# Nanobody swaps against Leishmania braziliensis alpha-tubulin N-acetyltransferase

Target sequence: MRLSAQLTNTKLADEEVPELASVPDGVSRWTGADLDRLRSAARRGGVGAEQQDLEQKLCRTIDILGARSQKTQGINAVLTSVARLRESNTFRLYLLTQNHRGVGILKMGVKKLFVTHPVTCGLVEVDPLCVLDFYVDESCQRQGYGKQLYAHMLDAEHVSRPELLAIDRPSDKLLGFMKKHYGLTAYTPQVNKFVVFHGFFGHTTVSERGKLLRTTSPTGAAAAATGTKAKNEMPG

Starting nanobody (VHH) sequence: QLQLVESGGGLVQAGGSLRLSCTASGSVDIAGWFRQGPGKEREFVAYIKSDGGKPYYADSVKGRFTISRDNAKNTLYLQMNSLKSEDTAVYYCAAQQSDPDRRAVWGKGTRVTVSS

Here is the predicted structure of the unmutated complex.
């Protein structure tokens, strides 16, 4: 008897990731809009055999790696799929390919969250850029691919201070990765299961509306990720 | 799609009591109250976690307000005692939606007026 989406995605996780012949090895960045453009070009042009092949195999790659990530984490809901990537125009997927096959994913997006402030202890509303899913195929682990993927993301997102990202349900392995490569360890547990390192709150103030605001000029990426108008766009 | 609907606002004399309710259309991990007084910015009042953690209160309301929840009714309560004119505000229910969306959501608010 099938009882959950996890059982269905376990079968998908066992499928072989297709070859992406036209995607160079390394890290590429994909949005729902990018996938829509590939599909539309293939359909509208009538003969994009190469574009139709890429779109189909890329979507399959995303769904397989998302299912593998779900299986490895032992969770009941898939975090990464083509469908889920389309849920927000802030979502983007970094895909690592080796030998023209996807071997890792890193999903990023902006989420509005309530978090407990480590000093005031009250709730504050934040709109951080979040790590929403991070998976490297087990056969490829311990070869530096996780660091390659994450470092590429930081550069592409213009994030010079990794502590300014929130992390959705990080495993102990991911927390160890953050400690090893970025020295990040200190955080206050959040009931929403995001990890927000204490350095996230450095150089910030809490507005009278309870919105967390940056008061200094970081490199810009984290300020943009929390970028709300202080008076008119916050609740209240 | 989570919706939060507040009720129970009204006019009350200083020193009096009022109970606010907020009914959620779905599951939440954190629920709480904020308020916005006349000419002021919205401020935090209280929250309670779905996991049975201790409620937390802003200093301005400690000892006077009590937050609670009824999980069977999907309802959050704010019992407000010893009300002061400074408590006059629009009170907003706020919640962190549970899986899969896990995002912050606001109610439309209920007005409380404390007459002196």
């Amino acid at each position: 008897m099938r009882l959950s989406a996890q059982l269905t995605n376990t079968k998908l996780a066992d499928e072989e990731v297709p070859e992406l012949a036209s995607v160079p090895d390394g890290v590429s960045r994909w949005t729902g809009a990018d996938l829509d453009r590939l599909r539309s070009a293939a359909r509208r042009g009538g003969v994009g055999a190469e574009q139709q092949d890429l779109e189909q195999k890329l979507c399959r790659t995303i769904d397989i790696l998302g299912a593998r990530s779900q299986k490895t984490q032992g969770i009941n809901a898939v975090l990464t799929s083509v469908a889920r990537l389309r849920e927000s125009n802030t979502f983007r997927l970094y895909l690592l390919t080796q030998n023209h096959r996807g071997v890792g994913i890193l999903k990023m997006g902006v989420k509005k969250l309530f978090v407990t402030h480590p000093v005031t202890c009250g709730l504050v509303e934040v709109d951080p850029l979040c790590v929403l899913d991070f998976y490297v195929d087990e056969s490829c682990q311990r070869q530096g691919y996780g660091k390659q993927l994450y470092a590429h993301m930081l550069d592409a997102e213009h994030v010079s201070r990794p502590e300014l990202l929130a992390i959705d349900r990080p495993s102990d392995k991911l927390l160890g990765f953050m400690k090893k490569h970025y020295g990040l360890t200190a955080y206050t547990p959040q009931v929403n299961k995001f990890v927000v390192f204490h350095g996230f709150f450095g150089h910030t103030t809490v507005s009278e509306r309870g919105k967390l605001l940056r008061t200094t000029s970081p490199t810009g990426a984290a300020a943009a990720a929390t970028g709300t108008k202080a008076k008119n766009e916050m609740p209240g | 799609q989570l919706q939060l609907v507040e009720s129970g606002g009204g006019l009350v004399q200083a020193g009096g009591s009022l109970r606010l309710s907020c009914t959620a259309s779905g599951s939440v991990d954190i629920a709480g109250w904020f308020r916005q007084g006349p000419g002021k910015e919205r401020e935090f009042v209280a929250y309670i976690k779905s996991d049975g953690g201790k409620p937390y209160y802003a200093d301005s309301v400690k000892g006077r307000f009590t937050i609670s929840r009824d999980n069977a009714k999907n309802t959050l309560y704010l019992q407000m005692n010893s009300l002061k004119s400074e408590d006059t505000a629009v009170y907003y229910c706020a919640a962190q939606q549970s899986d899969p969306d896990r995002r912050a959501v606001w109610g439309k608010g209920t007005r409380v007026t404390v007459s002196s």

The site on this acetyltransferase includes the strand residues L113, F114 and L123, which offer hydrophobic surface, and the acidic E125 and D168. Loops supply K111, K112, R169, V191 and N192, and the helical residues R84 and E87 add further charges. Numbering is sequential along each chain and follows no antibody scheme.

Structures and outcomes alike are computed: a prediction, not an assay, decides how each mutant fares. Each is built on and compared with the current lead, initially the starting nanobody.

## A104W

The binder bearing A104W is predicted to underperform the current lead by a wide margin. Binder A104 makes a backbone-to-backbone hydrogen bond with target K112 and sits against K112, L113 and F114. The mutant cannot be placed reliably, so its contacts are unknown, but an indole is probably too large for a spot so close to the target's backbone. Alanine stays.

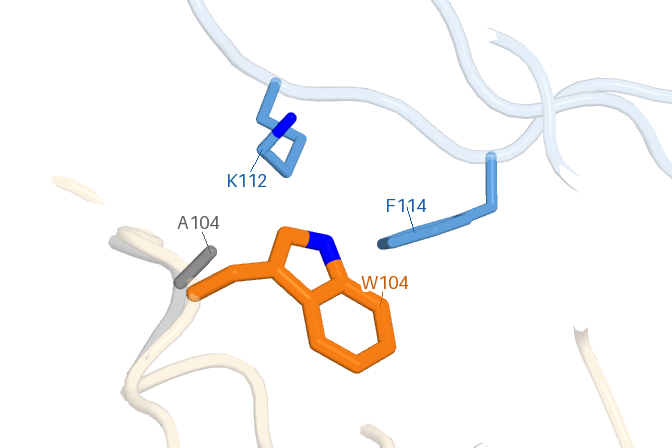
A104W near target K112 and F114, with the old binder laid onto the new pose; the old side chain is gray, the new one orange and target residues blue. In every panel, a dashed line is a polar contact in that particular model; only those that persist from model to model count as bonds in the text.

## Q96L

If we introduce Q96L, we can expect much looser binding. Binder Q96 lies against target L113 and N192 and hydrogen-bonds to the backbone of F114. Leucine is shorter, branches earlier and cannot make that side-chain bond. Any of these could matter, and the mutant yields no dependable pose to tell them apart. The swap is dropped.

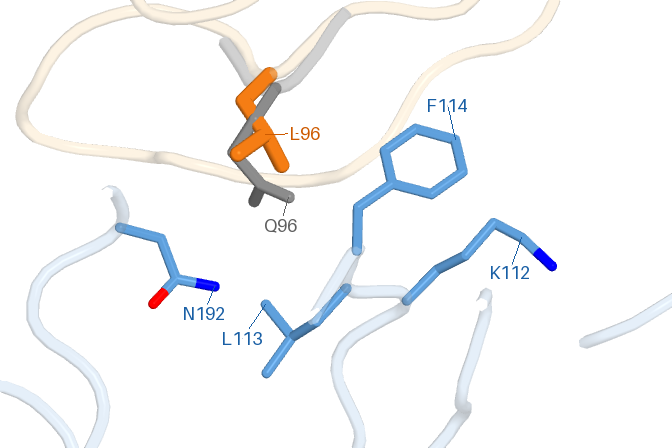
Q96L beside target K112, L113, F114 and N192.

## K49L/A95M/D99Q/R102Y

In our computational screen, K49L/A95M/D99Q/R102Y is predicted to weaken binding greatly. Two salt bridges disappear, from binder D99 to target R169 and from binder R102 to target D168. The new Q99 still hydrogen-bonds to target R169, and Y102 rests on target D168, N192 and F194, but neither offers a complementary charge.

Binder L49 keeps the contact with target V191, M95 only grazes target F114, and binder Y56 loses its hold on target T120, C121 and G122. The lost charge pairs are a plausible cause, though no swap is isolated here. The set is discarded.

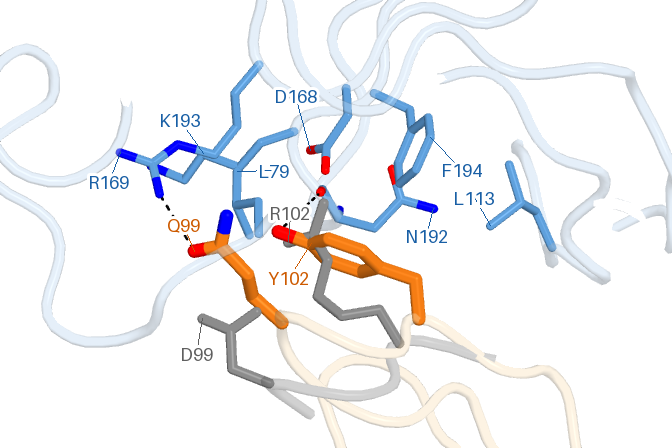
R102Y and D99Q among target residues including D168, R169, N192 and F194.

## Q96M

Adding Q96M to the binder should make binding tighter. Methionine gives up the hydrogen bond to the backbone of target F114 and instead packs against that residue, while still touching L113 and N192. Its flexible, unbranched chain seems to suit this partly hydrophobic surface. Binder D101 also trades a backbone hydrogen bond to target K111 for a salt bridge, and the backbone of binder R102 now bonds to that lysine. This mutant becomes the current lead.

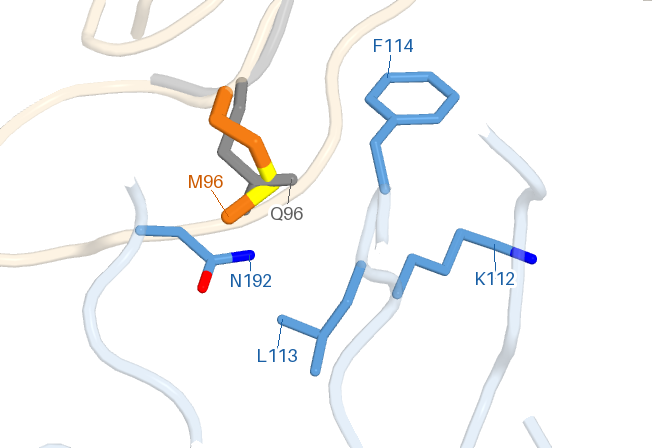
Q96M beside target K112, L113, F114 and N192.

## Y47D

When Y47D is introduced into the current lead, predicted binding is essentially unchanged. Binder Y47, in the framework, covers target G122 and L123, whereas aspartate reaches only L123. The aromatic ring appears dispensable, perhaps because binder F34 and F44 also cover this patch. Tyrosine stays.

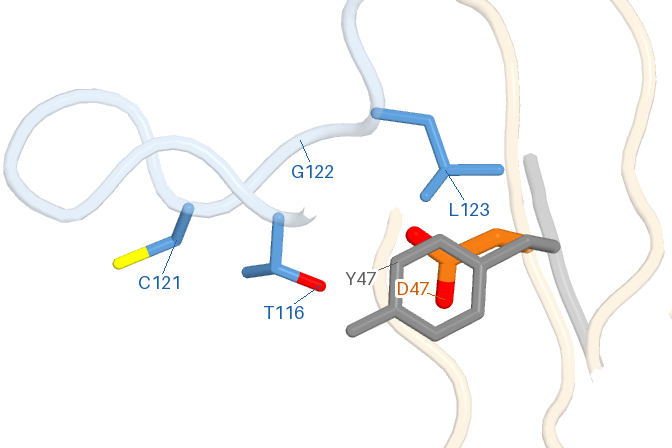
Y47D with target T116, C121, G122 and L123.

## A104G

As far as binding the target goes, A104G is predicted to be beneficial. Glycine keeps the backbone hydrogen bond with target K112 but loses alanine's packing against K112, L113 and F114. Binder W106 gains contact with target K112, while binder R102 leaves target F194. Given the result with tryptophan, a reasonable inference is that space is tight and the backbone settles best without a side chain. G104 joins M96 in the current lead.

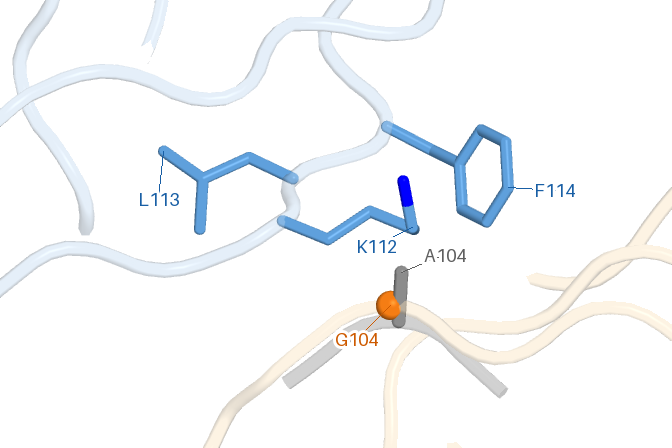
A104G alongside target K112, L113 and F114.

## K49V

The binder bearing K49V is predicted to perform like the current lead. Lysine and valine both rest on target V191, suggesting that this contact has no need of a positive charge. Binder P100 picks up a contact with target A77, to no evident benefit. The swap is not adopted on its own.

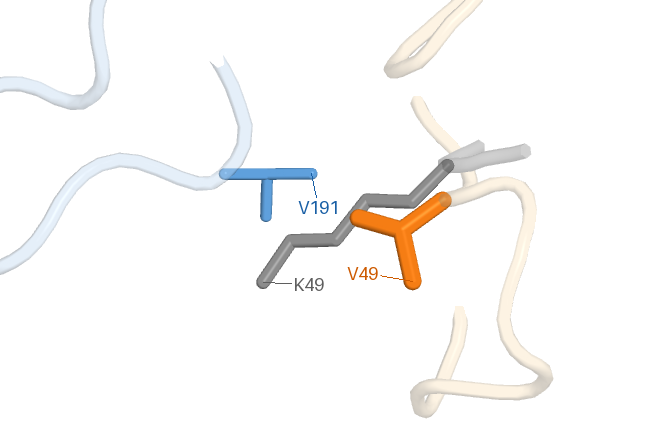
K49V next to target V191.

## Y47L

If we introduce Y47L, we can expect steady binding. Leucine covers target G122 and L123 as tyrosine does, a natural role for a hydrophobic side chain. Binder I30 takes over from K49 against target V191, and binder E41 forms a salt bridge with target K211. Since aspartate is tolerated too, position 47 looks permissive. The current lead stands.

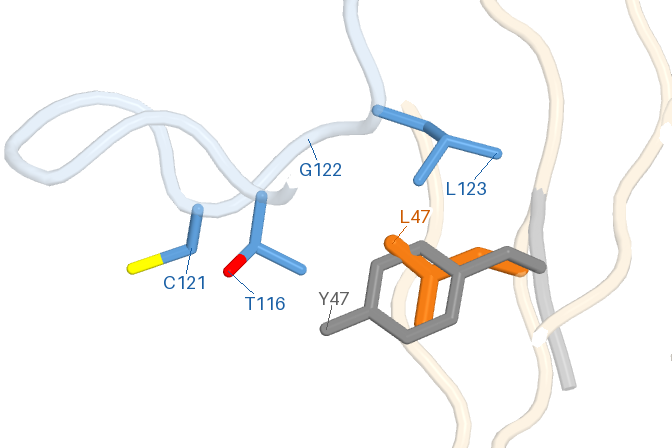
Y47L with target T116, C121, G122 and L123.

## Y56I

In our screen, Y56I is predicted to leave binding about the same. Binder Y56 hydrogen-bonds to the backbone of target T120 and lies on C121 and G122, while the shorter isoleucine loses the bond and only brushes that pair. A new hydrogen bond from binder Y47 to target T116 may compensate, or the original contacts may contribute little. Y56 is retained.

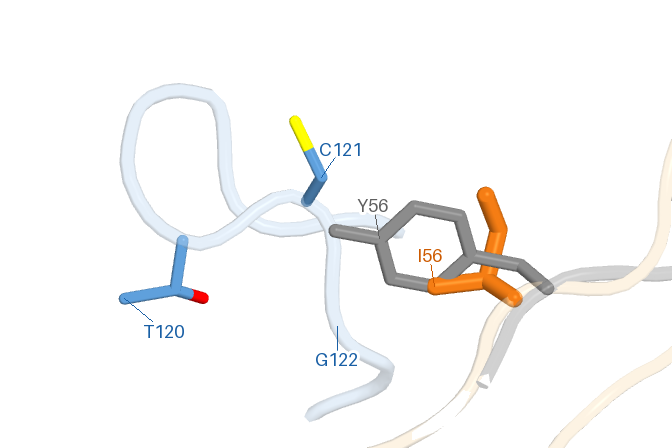
Y56I near target T120, C121 and G122.

## M96L

Adding M96L to the binder should make binding weaker. Binder M96 spans target L113, F114 and N192, but leucine keeps only N192. New contacts from binder E41 and E43 to target K211 and L213 do not make up the difference. Leucine now trails both glutamine and methionine, which suggests that reach and shape count for more here than hydrophobicity alone. Methionine stays.

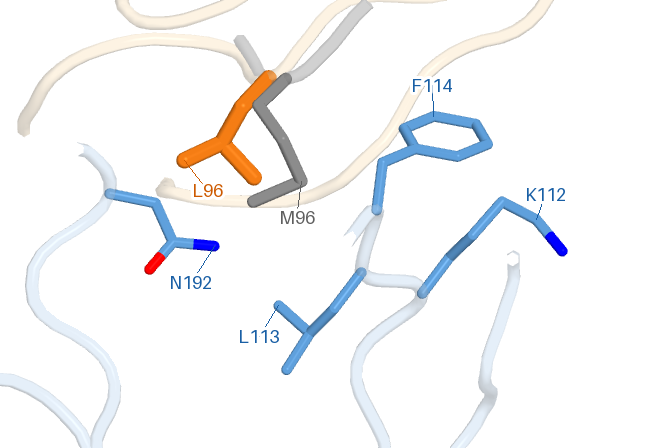
M96L beside target K112, L113, F114 and N192.

## K49V/P55T/Q97S/R103Y

When K49V/P55T/Q97S/R103Y is introduced into the current lead, modelled binding improves slightly. Direct contacts hardly change: binder position 49 still rests on target V191, positions 55 and 97 have no consistent partner, and position 103 still skims target K111 and K112.

The gains appear in the binder's CDR3 loop, where P100 meets target A77, D101 adds a salt bridge to target R84, and R102 packs against target N192. The loop may be seated a little better, but no single swap can take the credit, and K49V alone is neutral. All four are carried forward.

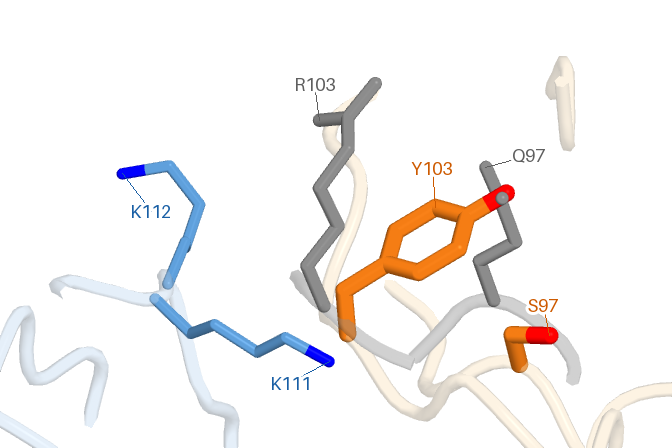
R103Y and Q97S with target K111 and K112.

## D29I

As far as binding goes, D29I is predicted to be neutral. Binder D29, in CDR1, is only just within reach of target V191 and N192, and isoleucine makes fuller contact with N192. Meanwhile binder Y47, P100 and R102 lose their packing against target T116, A77 and N192, respectively. The gain and losses may cancel, and the swap is left out.

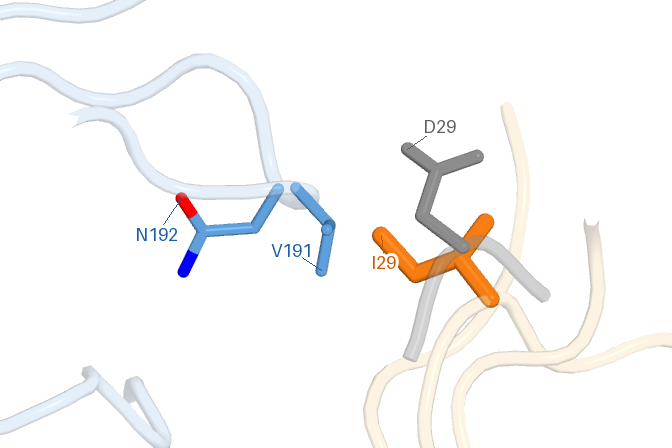
D29I near target V191 and N192.

## V49R

The binder bearing V49R is expected to match the current lead. Binder V49 sits against target V191, whereas the long, charged arginine only grazes P189 and V191. The mutant also loses the recently gained CDR3 contacts, including the salt bridge from binder D101 to target R84. Neither those contacts nor close packing at position 49 seems essential. Valine stays.

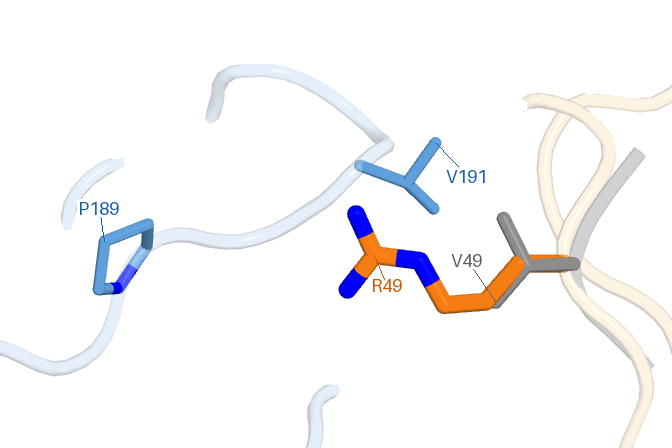
V49R near target P189 and V191.

## Y103W

If we introduce Y103W, the prediction is for binding to hold steady. Binder Y103 skims target K111 and K112, while the larger indole lies against target F91 and K111. Binder R102 loses contact with target F194. There seems to be room for bulk at 103, unlike at 104, but filling it brings no net gain. The swap is not kept.

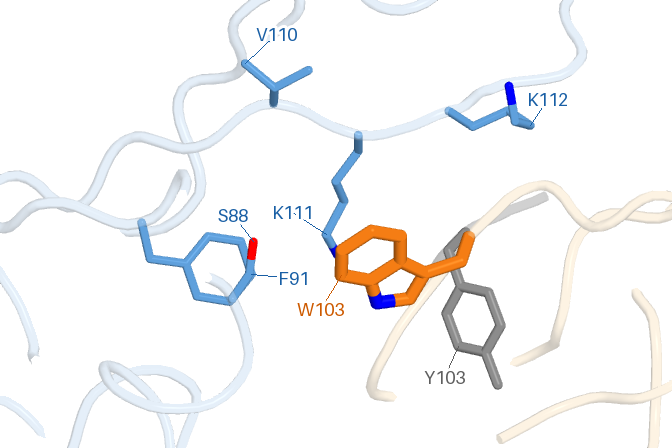
Y103W among target S88, F91, V110, K111 and K112.

## V49Y/A94F/P100I/R102E

In our screen, V49Y/A94F/P100I/R102E is predicted to weaken binding severely. No trustworthy pose emerges, so only the old contacts offer clues. Binder R102 pairs with target D168, and glutamate would turn that attraction into repulsion, although target R169 and K193 are also close.

Phenylalanine at binder position 94 could crowd target F114, replacing binder P100 could reshape the loop that meets target A77 and R169, and tyrosine at 49 adds bulk by target V191. These possibilities cannot be separated, and the set is discarded.

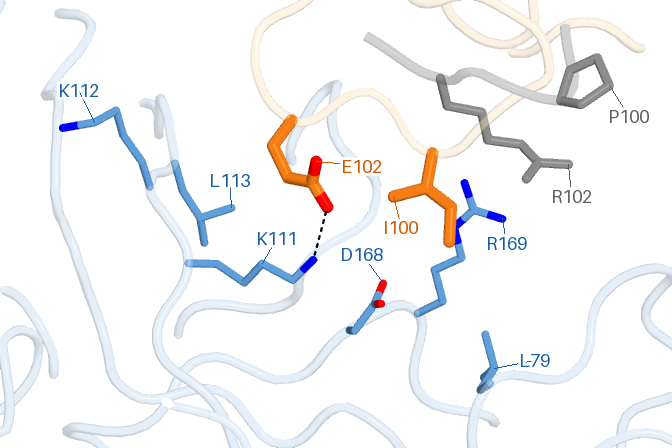
R102E and P100I near target residues including K111, D168 and R169, with the old binder laid onto the new pose.

## V49K/T55P/M96Q/G104A

Adding V49K/T55P/M96Q/G104A should make binding much weaker. All four swaps restore starting residues. Binder Q96 regains its hydrogen bond to the backbone of target F114, and A104 again presses on target K112, L113 and F114, while contacts at binder positions 49 and 55 are unchanged. Binder F34 loses target F114, and binder R102 loses its backbone bond to target K111.

The earlier single swaps make 96 and 104 the likeliest sources of the drop, though this mutant cannot apportion it. The current lead stands.

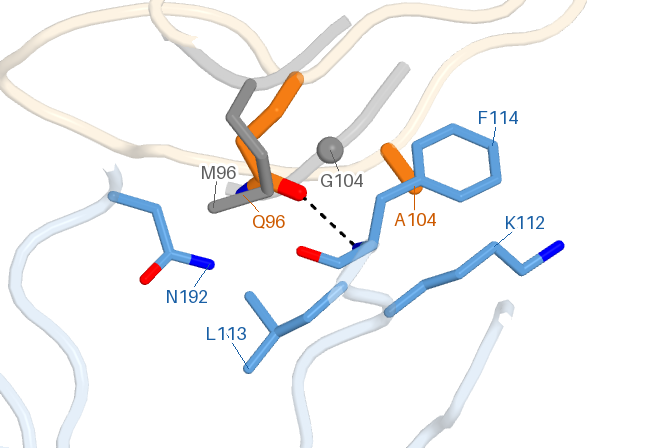
M96Q and G104A beside target K112, L113, F114 and N192.

## V28I

When V28I is introduced into the current lead, computed binding hardly changes. Neither valine nor isoleucine at this CDR1 position makes lasting contact with the target, so the extra carbon presumably has nothing to grip. Elsewhere, binder E41 gains contacts with target T219 and G220, and binder P100 and R102 lose some packing. The swap is left out.

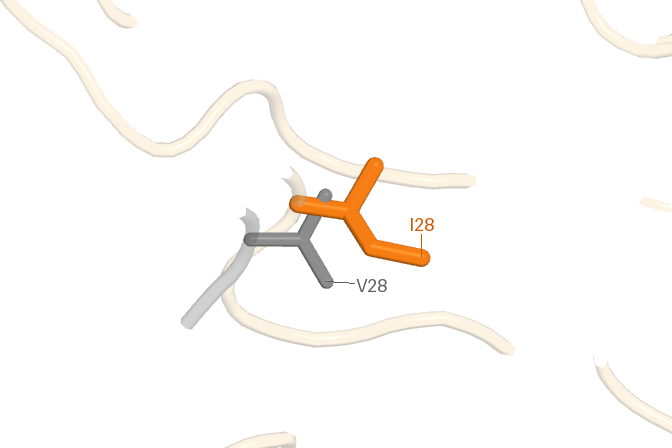
V28I, with no target residue close enough to be drawn.

## A95M

As far as binding the target goes, A95M is expected to be neutral. Both side chains only graze target F114, so the added length probably points away from the interface. Binder Y56 loses its contacts with target T120 and C121, again without evident cost. This makes A95M alone an unlikely explanation for the drop with K49L/A95M/D99Q/R102Y, although the backgrounds differ. Alanine stays.

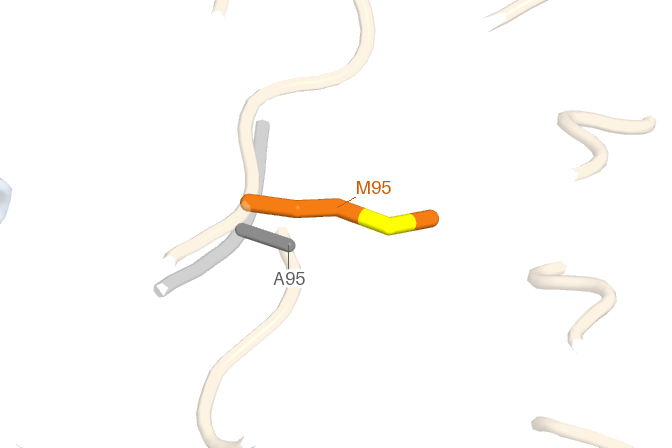
A95M, with no target residue near enough to appear.

## M96E

The binder bearing M96E is predicted to perform on a par with the current lead. Like methionine, glutamate lies against target L113, F114 and N192, and it adds hydrogen bonds to N192 and the backbone of F114. These may offset the cost of placing a charge against a partly hydrophobic surface. The two residues share packing against F114, which glutamine and leucine are not seen to achieve. Methionine is retained.

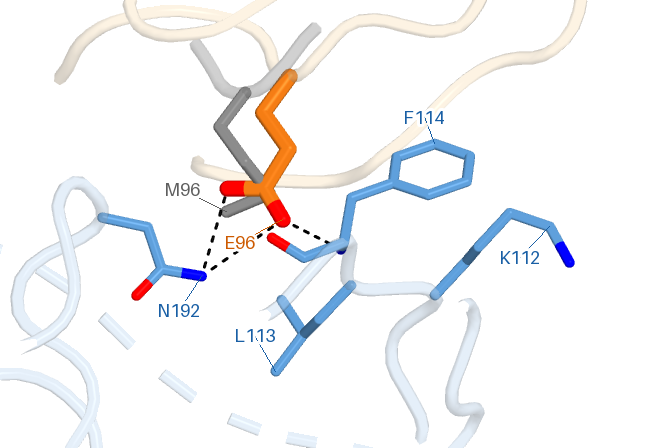
M96E beside target K112, L113, F114 and N192.

## The final design

The best design overall: QLQLVESGGGLVQAGGSLRLSCTASGSVDIAGWFRQGPGKEREFVAYIVSDGGKTYYADSVKGRFTISRDNAKNTLYLQMNSLKSEDTAVYYCAAMSSDPDRYGVWGKGTRVTVSS

It carries K49V/P55T/Q96M/Q97S/R103Y/A104G and is predicted to bind far better than the starting nanobody, with a confidently modelled interface.

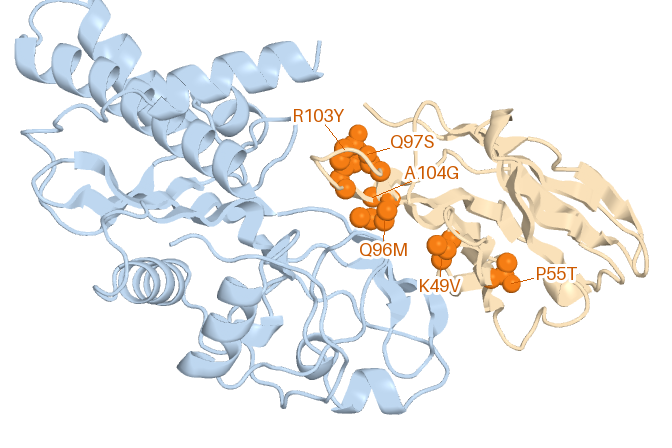
The whole final complex, with the target pale blue, the binder pale orange and side chains that differ from the start as orange spheres.

## What this target wants from a binder

The predictions favor a close fit along target K112, L113 and F114. At binder position 104, they favor glycine, which keeps the backbone hydrogen bond with minimal bulk. At 96, they favor a long, flexible side chain that packs against target L113, F114 and N192 together, as methionine and glutamate do.

Around this core, binder F34, A94 and W106 meet target F114, and binder I30, F34, F44 and Y47 cover target L123. Binder D101 pairs with target K111 and R84, and binder R102 with target D168. Keeping these hydrophobic contacts and complementary charges is consistent with the predictions, but of these positions only 47 is tested alone.

The predictions argue against tryptophan at 104 and leucine at 96 and, less certainly, against removing the positive charge at 102. Binder positions 28, 29, 47, 49, 56, 95 and 103 tolerate the single swaps tried, and extra contact there does not by itself improve predicted binding.